Our target was a bacterial DUF4258 domain-containing protein.

Target sequence: MIISFIDKQSHSKGEIYTIKIGERTLRVLFLHHAIERIKKWGIKEEMVVETLILPEEVIIGHRNRYIAHRRYGDHIVRAVYEYEGELPVLLTVYFPYADRYFKGGGVYEDKIFKGI

Starting binder: EPSLRELARRFRGVSLEEALRLLRTDPEFRAFVREIEEELRRVGRREFVRRYPQLAFPAAFFAGAAAQ

A model of the two together, with the target as the first chain:
């Protein structure tokens, strides 16, 4: 496994994880809602992290919100995130069929998208 | 020399495992990572995320590791 969660710090809105990937580390705040959805839908945490770091597609939402997509079979991981200063924040995640949401890769603007 | 946006397009969709392999083996991928770090340093994170939304989390990952 090339991803390991090496530290977890409680936060009022969720958990701040320190994630080691190879020789590199990353800190991300996972909101409580995102943690619950990952558990509920059985989404592999490695797929969530991979989608955030190496998305096939990013949708730019309103002010400081983004959606990252990466395909896994006929599904995608759809991760909604933002920044709180320098800290990336995972708001929520979905694992839908790709044909509903995948636009073909690259960067898109979605002025209708308002968040979760 | 390809722009940062062109490099982002070339490496779009690589897996995390492949990205780590490319860091060891591919001068162009290493140059890509170096250019991310240099641009992030030059403009700062807020402006970088505005200019390169497709690289926002990659910048947090790549630059954060370099900054330790």
């Amino acid at each position: 496994m090339i991803i390991s969660f090496i530290d977890k710090q409680s936060h009022s809105k969720g958990e701040i994880y320190t994630i080691k990937i190879g020789e590199r580390t990353l800190r991300v705040l996972f909101l409580h809602h995102a943690i619950e959805r990952i558990k509920k839908w059985g989404i592999k945490e490695e797929m969530v992290v991979e989608t955030l770091i190496l998305p096939e597609e990013v949708i730019i939402g309103h002010r400081n919100r983004y959606i990252a997509h990466r395909r896994y079979g006929d599904h995608i991981v759809r991760a909604v995130y933002e920044y709180e200063g320098e800290l990336p924040v995972l708001l929520t995640v979905y694992f839908p069929y790709a044909d509903r949401y995948f636009k073909g890769g690259g960067v898109y603007e979605d002025k209708i998208f308002k968040g979760i | 020399e390809p722009s940062l946006r062109e490099l982002a397009r070339r490496f779009r969709g690589v897996s995390l495992e492949e990205a780590l392999r490319l860091l060891r083996t591919d001068p162009e991928f290493r140059a890509f990572v170096r250019e991310i770090e240099e641009e992030l340093r030059r403009v700062g994170r807020r402006e970088f995320v505005r200019r390169y939304p497709q690289l926002a989390f990659p910048a947090a990952f790549f630059a954060g590791a370099a900054a330790q």

Nothing here was measured in a lab; every structure and outcome was a computational prediction.

## Trial 1: G13D and A60L

We began with the binder's G13, whose backbone hydrogen-bonded to target R70, and its A60, which grazed target L26, Y83 and P88. Here's the takeaway for G13D with A60L: predicted binding deteriorated sharply, and the starting design remained the incumbent. No reliable bound structure emerged, so there were no contacts to tell us why.

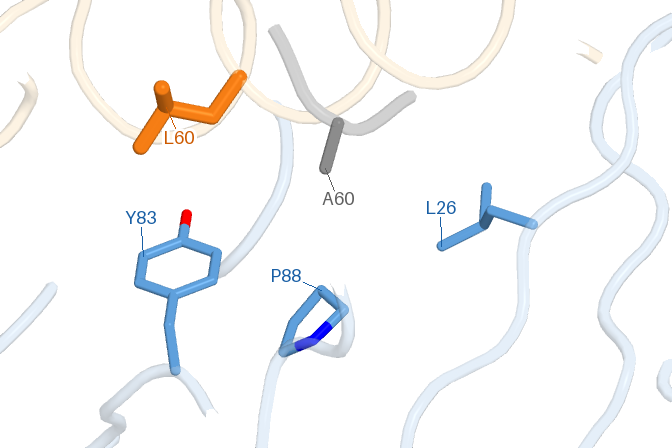
A60L beside target L26, Y83 and P88, with the old side chain gray, the new one orange and target residues blue. Dashes in these pictures mark polar contacts in a single prediction; some don't hold up in repeat predictions, and the text doesn't count them.

## Trial 2: R45E and P53Q

Binder R45 lay against target Y83 and formed a salt bridge with E86, while binder P53 rested on target I60 and Y66. Adding R45E and P53Q was predicted to make binding much weaker. The binder could not be placed with confidence. Charge repulsion from E86 and loss of the proline's packing were both plausible causes.

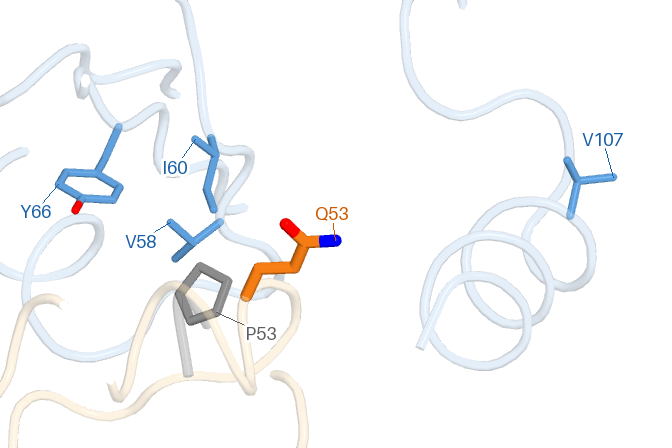
P53Q with target V58, I60, Y66 and V107.

## Trial 3: F57H and P58E

Binder F57 sat in a pocket of target L26, V28, L52, Y81 and P88, and neighboring P58 touched target I53. The computed outcome of F57H with P58E was a large loss of binding. Histidine kept only L52 and Y81, while glutamate met target I53 and L54. Polar groups probably suited this greasy surface poorly.

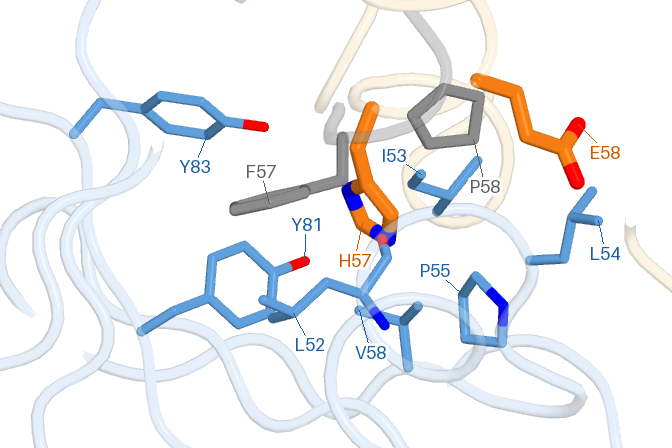
F57H and P58E among target L52, I53, L54 and Y81.

## Trial 4: L20D and R45M

L20D replaced a binder helix 2 leucine touching target I2, and R45M removed the arginine paired with target E86. The takeaway: predicted binding held about steady, and the incumbent stayed. Aspartate touched target M1 instead, and methionine still leaned on E86, suggesting that the salt bridge was dispensable.

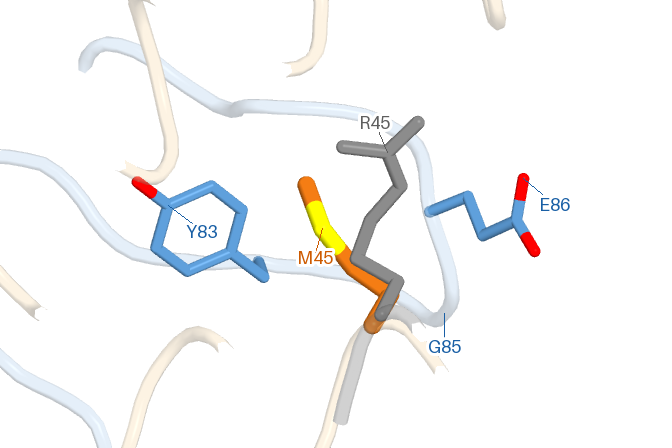
R45M near target Y83, G85 and E86.

## Trial 5: L16F and Q54H

Binder L16, in helix 2, nestled among target I3, I21, E50 and L54; binder Q54 touched target V107. With L16F and Q54H added, binding was expected to be far weaker. No trustworthy complex appeared. Phenylalanine may have overfilled the leucine's site, though the histidine could also have been responsible.

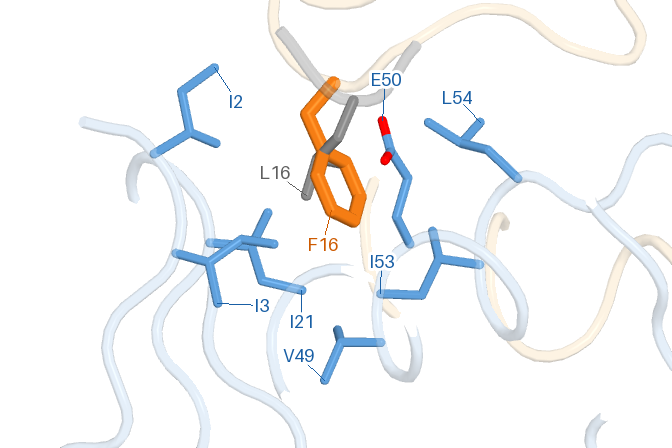
L16F amid target I3, I21, E50 and L54.

## Trial 6: V14I and F57I

V14I enlarged a binder loop residue resting on target L54, and F57I replaced the ring in the hydrophobic pocket. The predicted outcome was a large gain in binding, and both edits entered the incumbent.

Binder I14 kept its backbone hydrogen bond to target R70 but left L54. Binder I57 gave up target V28 and a backbone hydrogen bond to Y83, yet packed against L26, L52, I53, Y81, Y83 and P88. Nearby, binder P53 gained target V58 and V107, while binder R45 lost its salt bridge. A compact, branched side chain may have seated helix 5 better, although neither edit was tested alone.

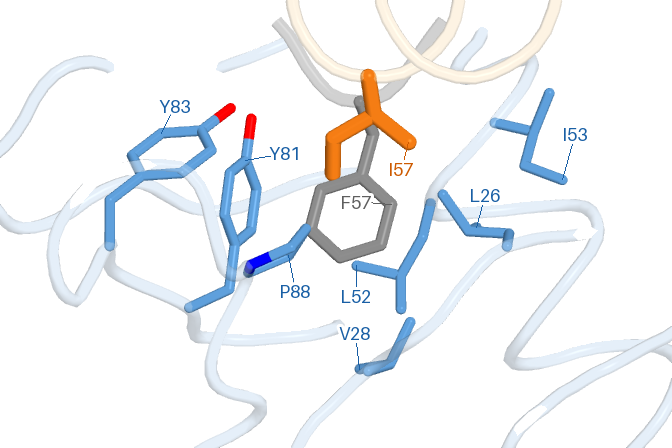
F57I surrounded by target L26, V28, L52, I53, Y81, Y83 and P88.

## Trial 7: R45V and F61Y

In the new incumbent, R45 touched target E86, and F61 lay on target I21, R24 and I53, its backbone hydrogen-bonded to R24. The takeaway for R45V with F61Y: modelled binding deteriorated badly. Valine reached target Y83 and E86, but tyrosine lost R24. Perhaps the extra hydroxyl fitted poorly, though valine's part remained unknown.

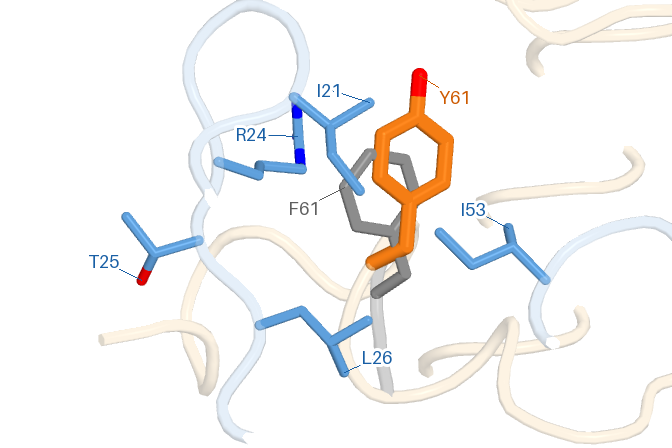
F61Y beside target I21, R24 and I53.

## Trial 8: S15Q and A63G

Both edits fell in binder loops: S15 skimmed target E50, L54 and R70, and A63's backbone hydrogen-bonded to target R24. Adding S15Q and A63G was predicted to weaken binding. Glutamine stayed just as peripheral, while glycine lost the hydrogen bond, possibly because it loosened the loop.

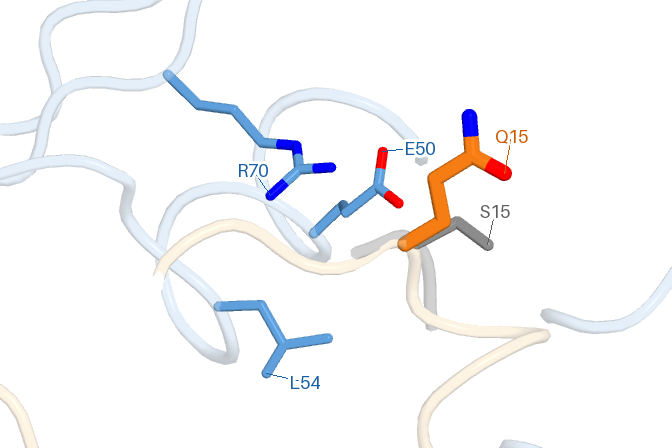
S15Q near target E50, L54 and R70.

## Trial 9: G13F and L16R

G13F altered the binder glycine bonded to target R70, and L16R replaced the leucine among target I3, I21, E50, I53 and L54. The computed outcome was a severe loss of binding, with no dependable placement of the binder. Either crowding the loop or burying a charge could have explained it.

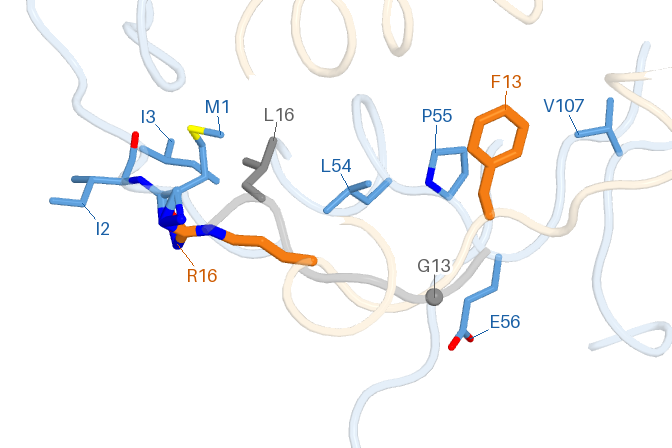
L16R and G13F with target I2, I3, L54, P55 and E56.

## Trial 10: E17Q and P58D

Binder E17 touched target I2, and binder P58 sat on target I53. The takeaway for E17Q with P58D: predicted binding fell steeply. Glutamine kept I2, but aspartate left I53 and only brushed target L26, which binder I57 lost. As with P58E, an acid seemed a poor substitute for proline beside the pocket.

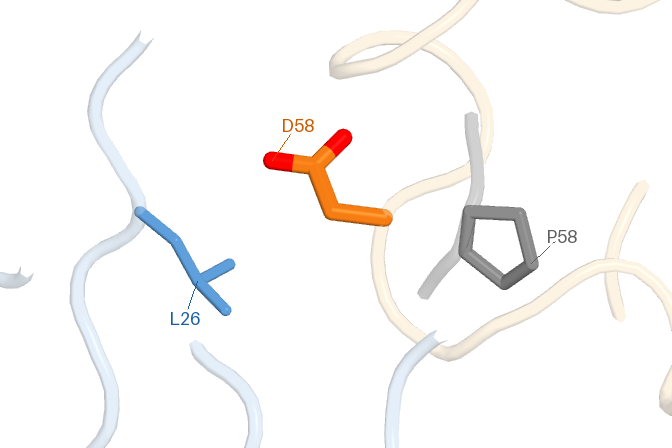
P58D near target L26, with the old binder laid onto the new pose.

## Trial 11: R12Y and A56E

Binder R12 lay against target E56 and G105, while binder A56 scarcely reached target Y83. Adding R12Y and A56E was expected to make binding far weaker. The bound arrangement was too uncertain to interpret, though removing a positive charge near target E56, or adding a negative one beside the pocket, might have hurt.

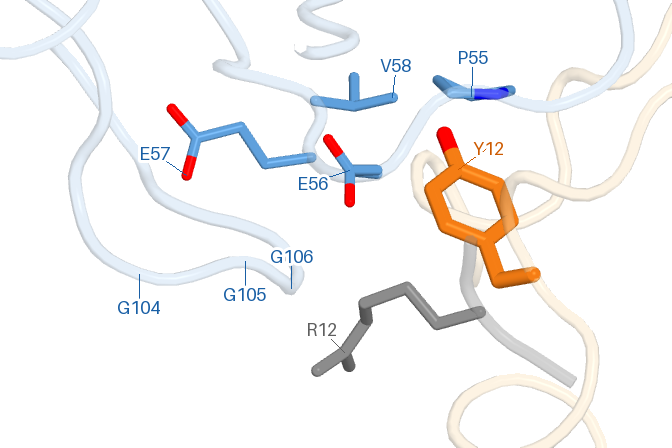
R12Y near target E56, G105 and G106, with the variant laid onto the earlier design's pose.

## Trial 12: G13D and P53I

Binder G13 held target R70 through its backbone, and binder P53 contacted target V58, I60, Y66 and V107. The modelled outcome of G13D with P53I was a major loss of binding. Aspartate made no lasting contact, and the new isoleucine kept only V58 and V107. Both footholds probably mattered.

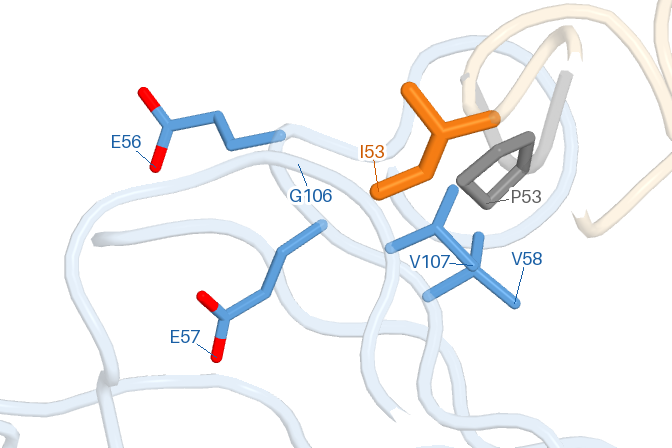
P53I beside target V58 and V107, with the old binder laid onto the new pose.

## Trial 13: G13T and G64N

These edits replaced two binder loop glycines: G13, bonded to target R70, and G64, just within reach of target R24. The takeaway: predicted binding deteriorated greatly. Threonine lost the hydrogen bond, and asparagine merely grazed target T25. Every G13 replacement had fared badly, always with a partner edit, hinting that the loop needed glycine's backbone freedom.

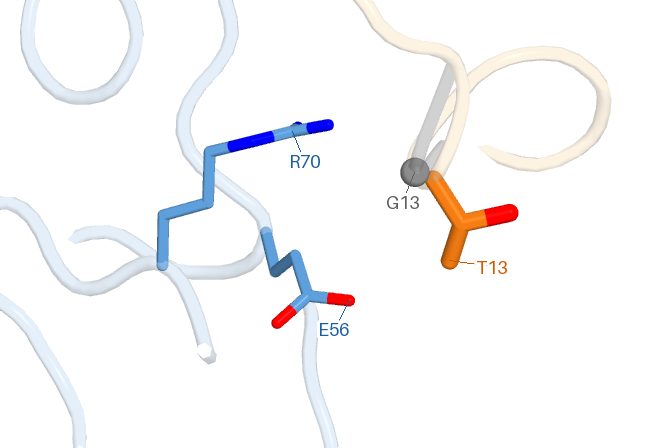
G13T with target E56 and R70.

## Trial 14: Q54N and F62Y

In binder helix 5, Q54 touched target V58 and V107, and F62's backbone hydrogen-bonded to target R24. Adding Q54N and F62Y made computed binding weaker. Both new residues kept those interactions, so the contacts did not explain the decline.

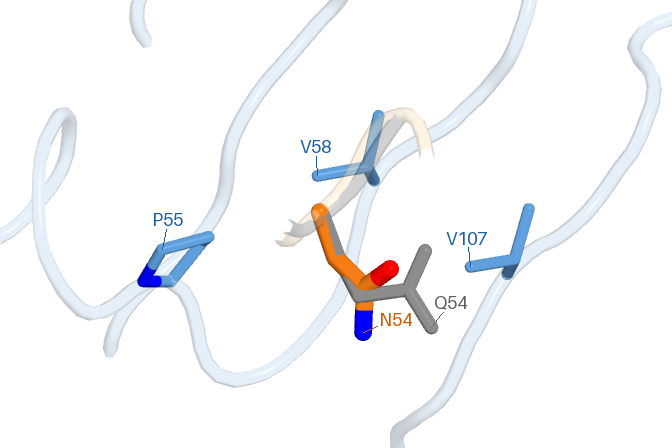
Q54N beside target P55, V58 and V107.

## Trial 15: A60Q and F61V

Binder A60 had no stable partner on the target, whereas its neighbor F61 covered target I21, R24 and I53. The predicted outcome of A60Q with F61V was a gain in binding, and both edits were carried forward.

Glutamine hydrogen-bonded to the backbone of target E86. Valine surrendered I21 and a backbone bond to R24 but packed against target R24, L26 and I53, and binder F62 settled against R24 too. The benefit could have come from the new hydrogen bond, the smaller residue's fit, or both.

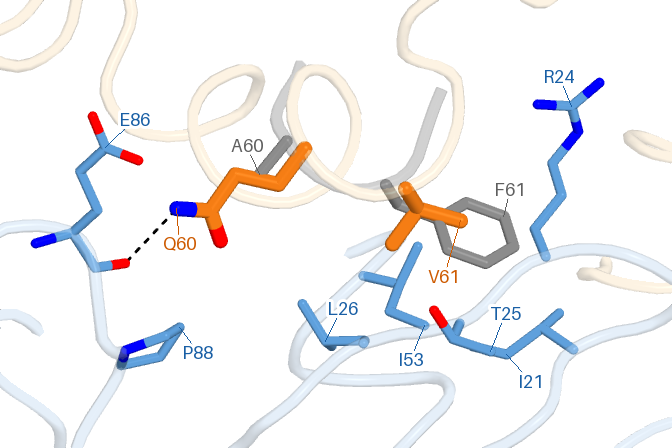
F61V and A60Q with target I21, R24, L26, I53 and E86.

## Trial 16: L20H and I57M

Binder L20 now touched target I2 and I21, and binder I57 still filled the pocket. The takeaway for L20H with I57M: modelled binding deteriorated. Histidine kept its neighbors and added target G22, but methionine lost target L26 and Y83. An unbranched, flexible chain probably filled the pocket less snugly, though histidine's polarity may also have cost something.

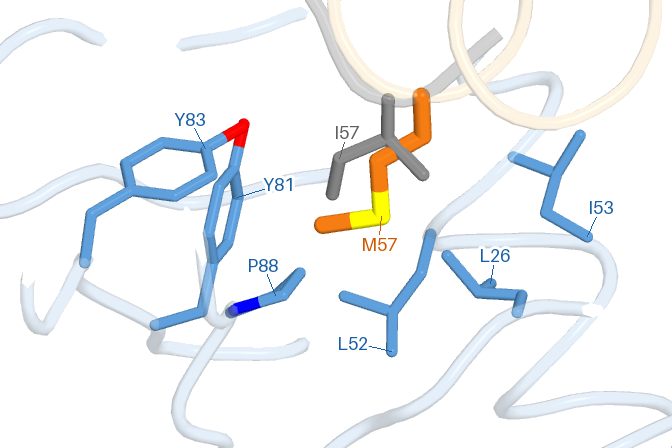
I57M among target L26, L52, I53, Y81, Y83 and P88.

## Trial 17: E1Q and R45F

The binder's terminal E1 had no persistent target contact, and its R45 rested on target E86. Adding E1Q and R45F was predicted to make little difference to binding, so the incumbent stood. Glutamine remained unengaged, and phenylalanine touched target Y83 and E86. Position 45 again seemed able to manage without a positive charge.

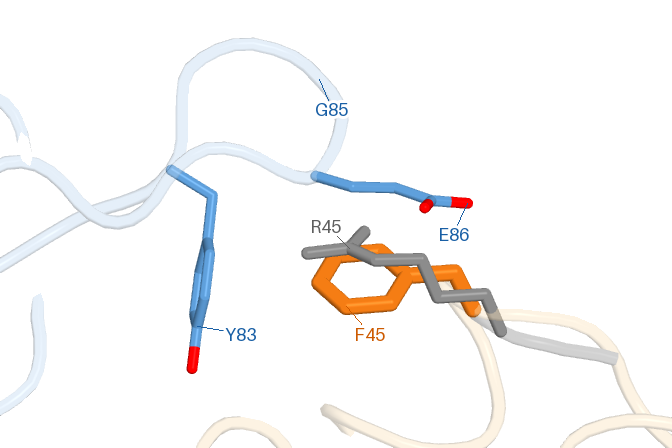
R45F beside target Y83, G85 and E86.

## Trial 18: R12Q and Q54V

Binder R12 lay along target E56 and G105, and binder Q54 met target V107. The computed outcome of R12Q with Q54V was a loss of binding. The new glutamine hydrogen-bonded to E56's backbone but left G105; valine added target V58, while binder P53 lost V107. The new contacts apparently did not repay those lost.

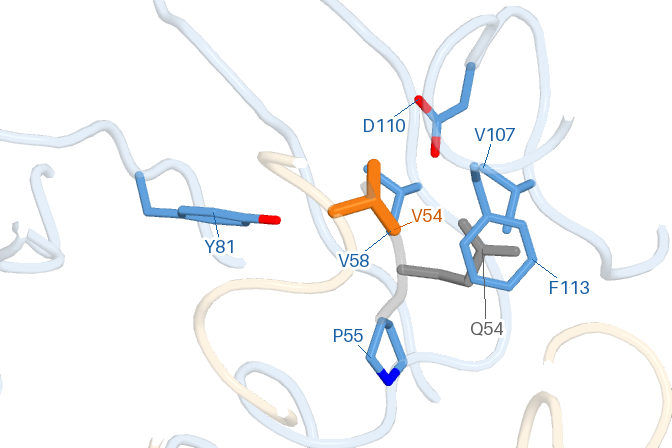
Q54V with target P55, V58, Y81 and V107.

## The design and its interface

The best design overall came from trial 15. It carried V14I, F57I, A60Q and F61V, and was predicted to bind far better than the start.

Final binder: EPSLRELARRFRGISLEEALRLLRTDPEFRAFVREIEEELRRVGRREFVRRYPQLAIPAQVFAGAAAQ

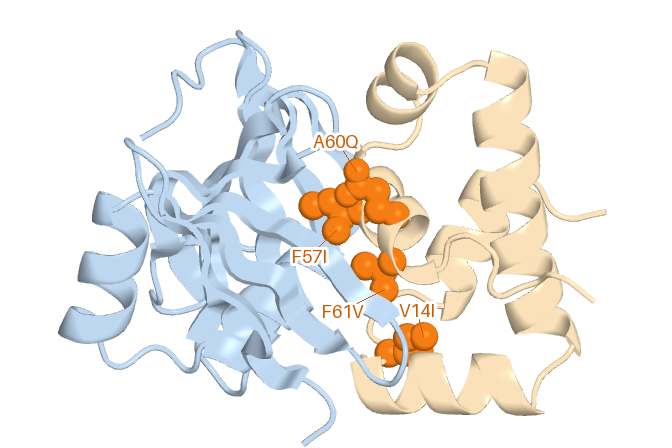
The whole final complex, with the target pale blue, the binder pale orange and side chains that differ from the start as orange spheres.

So what did this target want? Edits came in pairs, so lessons about single positions remained inferences. In binder helix 5, the predictions favored compact hydrophobic residues: isoleucine at 57 in the target's pocket around L26, L52 and Y81, proline at 53 against target I60 and Y66, and proline at 58 and valine at 61 against target I53. Glutamine at 60 added a polar link to the target's backbone.

Elsewhere on the binder, they favored leucine at 16 for the target's I3, I21 and L54 patch, arginine at 12 near target E56, and glycine at 13 with isoleucine at 14, offering their backbones to target R70. Binder position 45 tolerated methionine or phenylalanine.

The predictions argued against acids at binder position 58, histidine or methionine at 57, tyrosine at 61, extra bulk or charge at 16, and replacing the binder's G13, P53 or Q54.